The starting design was a helical minibinder of 84 residues, lying with its first and third helices against the small ribosomal subunit protein uS9.

Target: MERIHATGRRKKSIARLFISKGKSEININSKSFEEYFPTAVSQFKLLQPLNLTNNLDQYSININVVGGGVNGQVEAIRLALAKALCVLNEENRKILKPDGLLTRDSRNVERKKYGRKKARKKFQFSKR

Starting binder: DEEEEDQKLVEEFASFLLKTMFRVIKHAKKNKGKIPKKTIRRLQREFKIMYEKLKEKLGDNPEKIEEVRQFFTQFIEILEKLAQ

Structure prediction before any mutation:
């Protein structure tokens, strides 16, 4: 029974992930992933690598995550999961790489943060 | 505030995607992993309409628009793989 181990880091968050064959489940810090991350956005982000590679409901996945906030933790786990899926089947890299799931590059996020913040304030006042 | 309203809109969209995705995958398992192409095309069209309206409501929030685009694109890809 082979167990695959991967890690992912995002901001202050560090995730360690183990995938093995067995009963389909996803546990985070000894809780189900729905209990640990109750929002649909977090759950969908977490599941992205599995959904894109059609591996949902096929593996026993156990995750230990520390540090950072919810968004950082979700992204660290997502990265770790994407890496593990590439170890399972290198062909998954072709699927996961174009969507940026194999990188921790935050440049897109920083560019968005400098956007229309000032315009939004004035827009809210004058248009509505 | 505006960021919270945008997050609520994204959360609602993600919730619809998540629920539909699980339902479609469950039904596909009963049908040898496939779903009639007509059903897939209808779902893709319905979610494209929701996606376009959501982008309009998010306005000048490029971070949320990109996040929604990624959710929508992945959902469309999953549906395409399940089509007969």
């Amino acid at each position: 029974m082979e167990r695959i181990h991967a890690t992912g880091r995002r901001k202050k968050s560090i995730a360690r992930l183990f995938i093995s064959k067995g009963k389909s489940e996803i546990n985070i810090n000894s809780k189900s992933f729905e209990e640990y991350f109750p929002t649909a956005v977090s759950q969908f982000k977490l599941l992205q690598p599995l959904n894109l590679t059609n591996n949902l409901d096929q593996y026993s996945i156990n995750i230990n995550v520390v540090g950072g906030g919810v968004n950082g933790q979700v992204e660290a786990i997502r990265l770790a999961l994407a890496k593990a899926l590439c170890v399972l089947n290198e062909e998954n890299r072709k699927i996961l790489k174009p969507d940026g799931l194999l990188t921790r590059d935050s440049r897109n996020v920083e560019r968005k943060k400098y956007g229309r913040k000032k315009a939004r304030k004035k827009f809210q006042f004058s248009k509505r | 505030d505006e960021e919270e309203e945008d997050q609520k809109l994204v959360e609602e969209f993600a919730s619809f995607l998540l629920k539909t995705m699980f339902r479609v995958i469950k039904h596909a398992k009963k049908n040898k992993g496939k779903i009639p192409k007509k059903t897939i095309r209808r779902l893709q069209r319905e979610f494209k309409i929701m996606y376009e309206k959501l982008k309009e409501k998010l306005g000048d929030n490029p971070e949320k628009i990109e996040e929604v685009r990624q959710f929508f694109t992945q959902f469309i890809e999953i549906l395409e793989k399940l089509a007969q």

On helix 1 of the binder, E11 hydrogen-bonded to the backbone of the target's A40 and V41, while A14, L17, L18, M21 and F22 covered a largely nonpolar strip running from A40 past F44 to L56. Beyond them, K29 formed a salt bridge with the target's D57. From helix 3, F71 rested on the target's V41, F44 and K45, Q74 on Q48, and I78 on N51. The binder's E67 paired with K45, and its E77 lay near the like-charged D99. All structures and changes in binding described here were computed, and none was measured.

The first step combined E11->D in helix 1 with D60->G in a loop, and the variant ranked lower than the start. It could not be placed on the target with confidence. Aspartate keeps the charge but is one carbon shorter, so it may have fallen short of the target backbone at A40 and V41. D60 had no stable contact, although glycine could have loosened the loop.

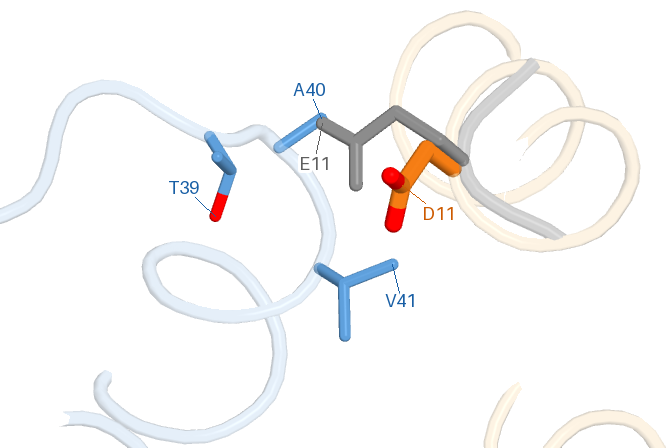
E11->D laid onto the earlier pose beside target T39, A40 and V41, with the old side chain gray, the new one orange and target residues blue. These views use one predicted model apiece and draw its polar contacts as dashes; some don't hold up in repeat predictions, and the text doesn't count them.

With E2->Q, at the beginning of helix 1, the ranking was essentially unchanged. Neither side chain held a contact with the target, so this charge seemed to matter little.

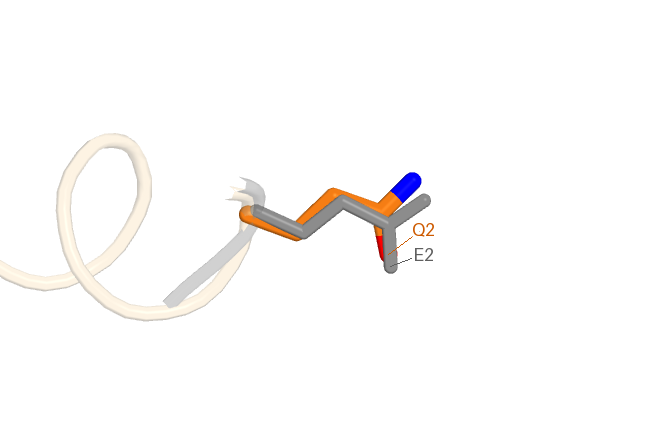
E2->Q, with no target residue near enough to draw.

L82->N, near the end of helix 3, ranked higher and became the incumbent. Neither leucine nor the smaller, polar asparagine engaged the target consistently, so the contacts did not explain the gain.

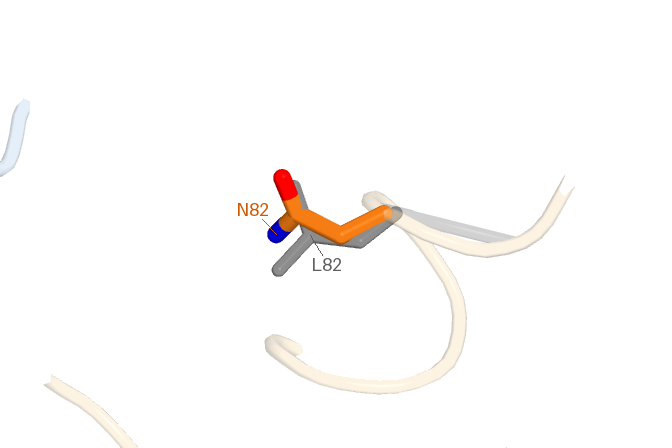
L82->N, with no target residue within drawing range.

Next came M21->V and K29->Q, both in helix 1, and the modelled interface deteriorated. Valine still touched the target's N51, as methionine had. Glutamine gave up the salt bridge with D57 for a hydrogen bond to the L56 backbone, and the pose shifted. Either the lost charge pair or the shorter, branched side chain at 21 could have been responsible.

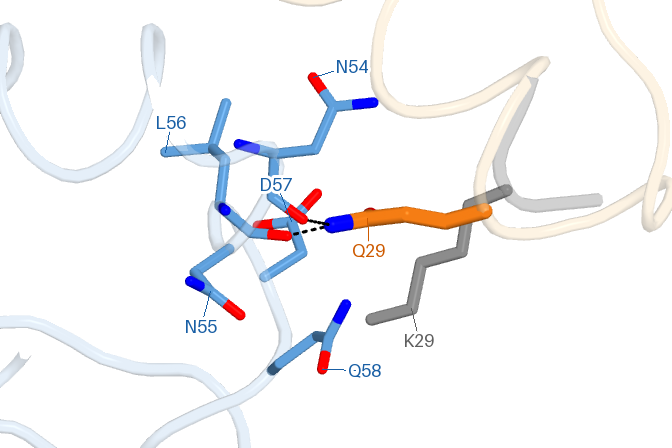
K29->Q beside the target stretch from N54 to Q58.

E11->Y, paired with D60->G, ranked far lower, and again no reliable pose emerged. A bulky, neutral ring is a poor substitute for a carboxylate accepting hydrogen bonds at the start of a target helix. Both results suggested that this spot suited glutamate's length and charge, but the shared loop replacement meant that position 11 could not be blamed alone.

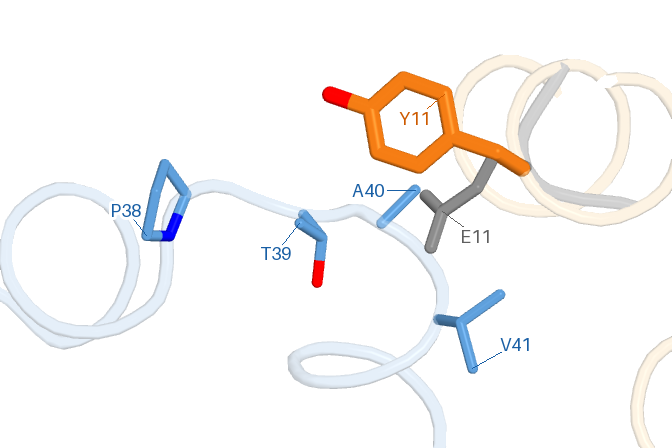
E11->Y laid onto the earlier pose near target P38, T39, A40 and V41.

For Q74->M in helix 3, the predicted effect was strongly negative. In the incumbent, glutamine lay against the target's F44, Q48 and L52 and hydrogen-bonded to N51. Methionine kept only F44 and Q48, and the binder moved. Though similar in size, it lacks the amide, which probably held this helix in register.

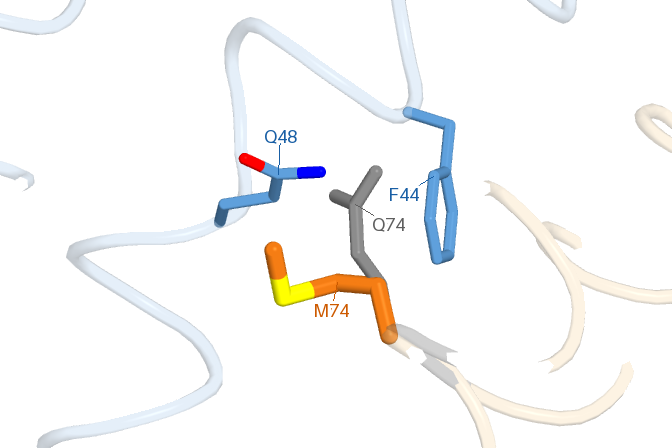
Q74->M with target F44 and Q48.

T73->R, also in helix 3, ranked far higher and was carried forward. Threonine had made no lasting contact, whereas the long, positive arginine reached the target's D99 and formed a salt bridge. As the pose adjusted, the binder's K29 gained a hydrogen bond to the D57 backbone and M21 lost its contact with N51. The new charge pair was the likeliest source of the gain.

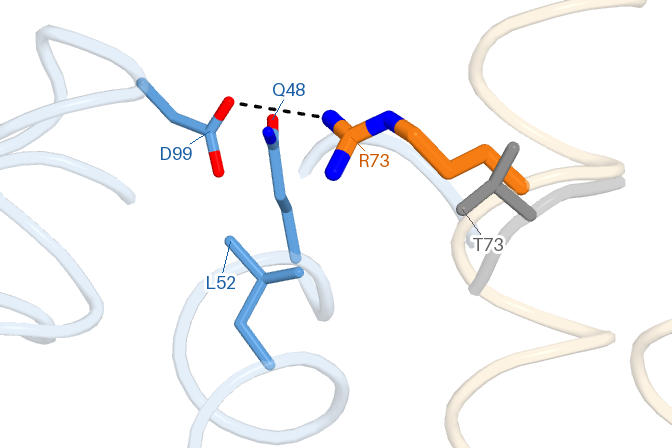
T73->R with target Q48, L52 and D99.

Q7->N in helix 1 left the ranking about where it was. Glutamine had only grazed the target's V41, and the shorter asparagine lost that touch, while the binder's E11 moved its packing from V41 to A40. The peripheral contact evidently counted for little.

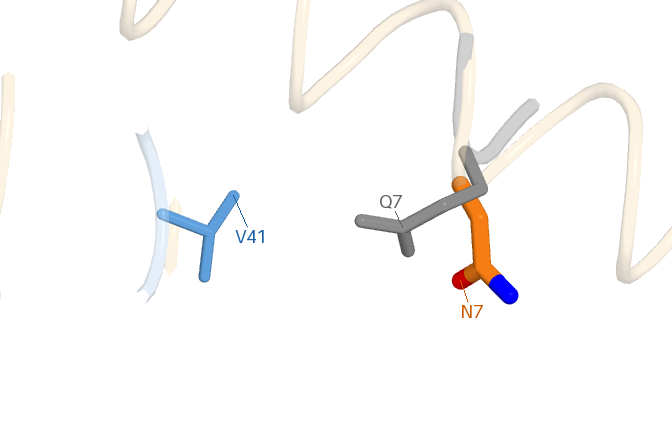
Q7->N near target V41.

The modelled interface deteriorated sharply with I25->F in helix 1. Isoleucine had lightly brushed the target's L56 and D57. Phenylalanine settled on L56, and the binder's M21 regained N51, but K29 lost its hydrogen bond to the D57 backbone, Q74 its bond to N51, and K81 its contact with N54. The ring may have been too large for the space beside this target loop.

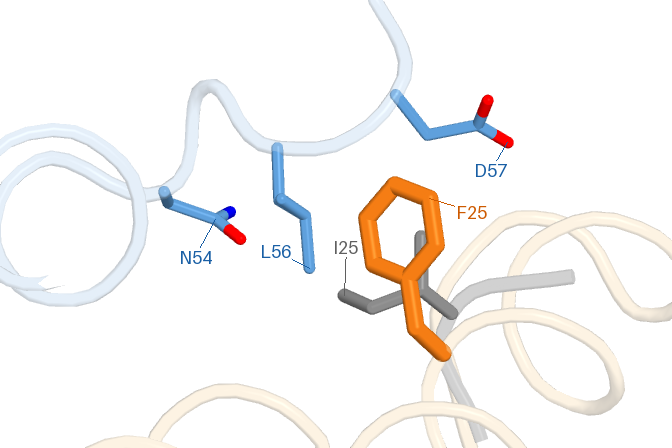
I25->F against target N54, L56 and D57.

I78->T in helix 3 ranked worse. Isoleucine had rested against the target's N51, which threonine scarcely reached. Although N51 is polar, nonpolar bulk apparently served better here than a smaller side chain with a hydroxyl.

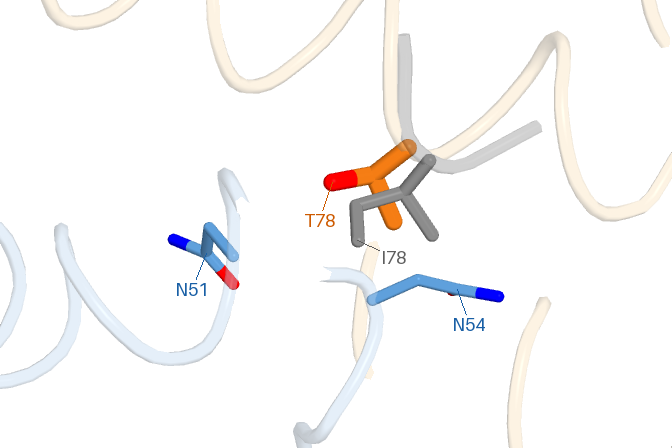
I78->T near target N51 and N54.

The predicted effect of E77->R, in the same helix, was negative. Glutamate had been at the fringe of the target's L52, whereas arginine lay against it and hydrogen-bonded to its backbone. The pose shifted, and the binder's E11 picked up contact with A40. These added contacts did not account for the lower rank.

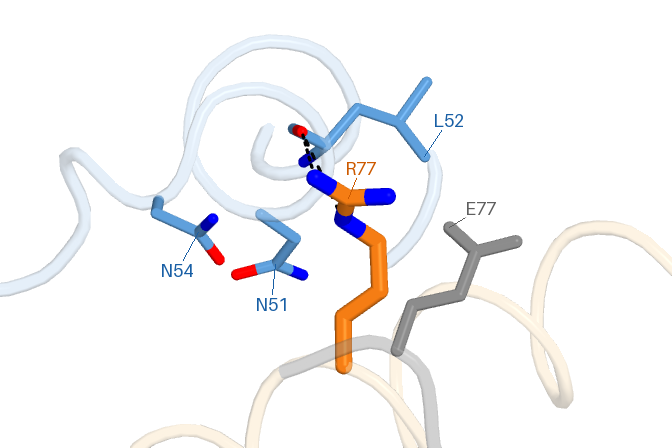
E77->R with target N51, L52 and N54.

The next step brought E67->M and K81->W into helix 3, and the modelled interface improved, making this the new incumbent. Methionine traded the salt bridge with the target's K45 for packing on V41 and K45. Tryptophan stayed against N54 but lacked the lysine's hydrogen bond to the L52 backbone, and the binder's Q74 gained contact with L52. Broader nonpolar coverage may have outweighed two exposed polar interactions, though neither replacement was tried alone.

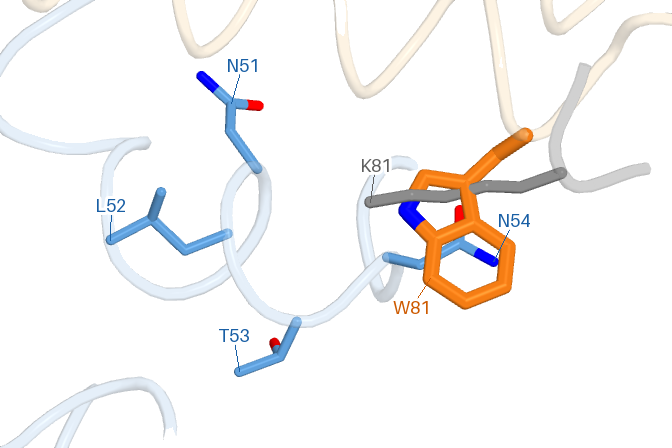
K81->W beside target N51, L52, T53 and N54.

On this background, E77->R ranked about level with the incumbent. Arginine again made fuller contact with the target's L52 than glutamate, this time without the backbone hydrogen bond. In neither setting did reaching L52 from here bring a predicted benefit.

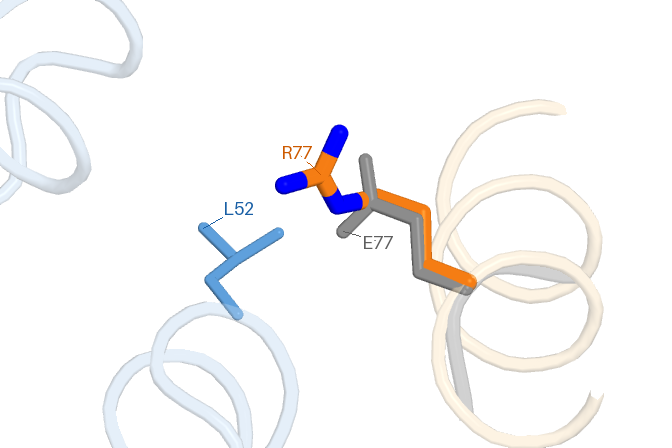
E77->R next to target L52.

I25->F was also repeated, and it ranked far worse. Isoleucine by now sat firmly on the target's L56, and phenylalanine touched both L56 and N54. No losses elsewhere appeared this time, so the contacts alone did not explain the drop. A poor fit of the larger ring remained an inference consistent with both attempts.

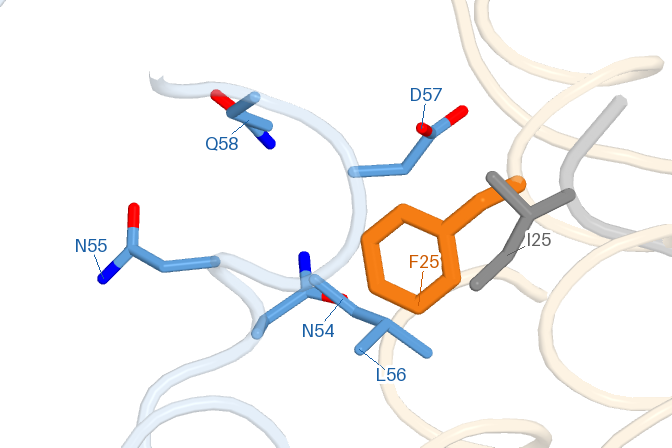
I25->F beside the target loop around N54, L56 and D57.

The predicted effect of L9->D in helix 1 was neutral. Neither residue had a persistent target contact, which probably explained why so large a change in chemistry was tolerated.

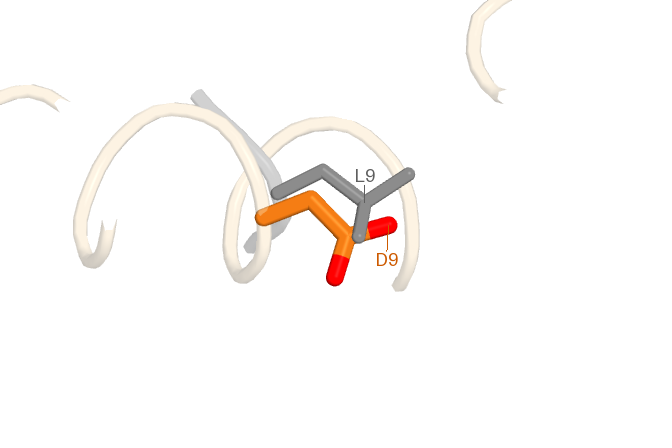
L9->D, with no target residue close enough to show.

E77->P ranked lower. Proline lost the faint touch on the target's L52, but the arginine results suggested that this contact was worth little. More plausibly, proline, which lacks a backbone amide hydrogen, disturbed helix 3 between the interface residues Q74 and I78.

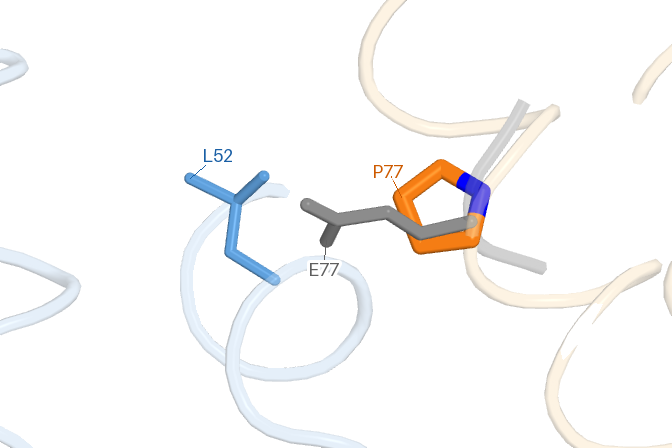
E77->P near target L52.

The best design overall carried L82->N, T73->R, E67->M and K81->W. It ranked far higher than the start, and its interface was predicted with confidence.

Final binder: DEEEEDQKLVEEFASFLLKTMFRVIKHAKKNKGKIPKKTIRRLQREFKIMYEKLKEKLGDNPEKIEMVRQFFRQFIEILEWNAQ

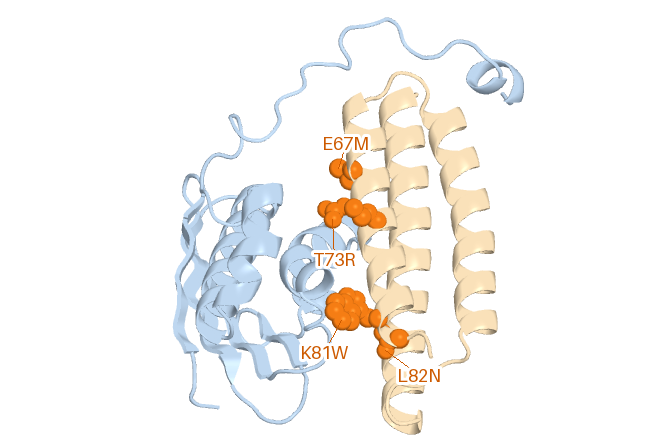
The final complex, with the target pale blue, the binder pale orange and the side chains that differ from the start as orange spheres.

For this target, the predictions favored a nonpolar center held by well-placed polar side chains. The binder's A14, L17, L18, M21 and F71 covered the target patch formed by A40, V41 and F44, while F22 and I25 met L56, although most of these were never varied. Around them, the preferred arrangement had glutamate at 11 for the A40 and V41 backbone, glutamine at 74 for N51, and positive residues facing the target's acids: R73 at D99, which gave the largest single gain, and K26 and K29 at D57. Isoleucine suited 25 and 78, and methionine at 67 with tryptophan at 81 was favored as a pair.

The predictions argued against an aromatic ring at 25, loss of the amide at 74, a smaller polar residue at 78 and proline at 77. They also cautioned against replacing E11 or K29, on evidence from paired replacements only. The changes tried at 2, 7 and 9 made little difference, and an added contact was not by itself a sign of better predicted binding.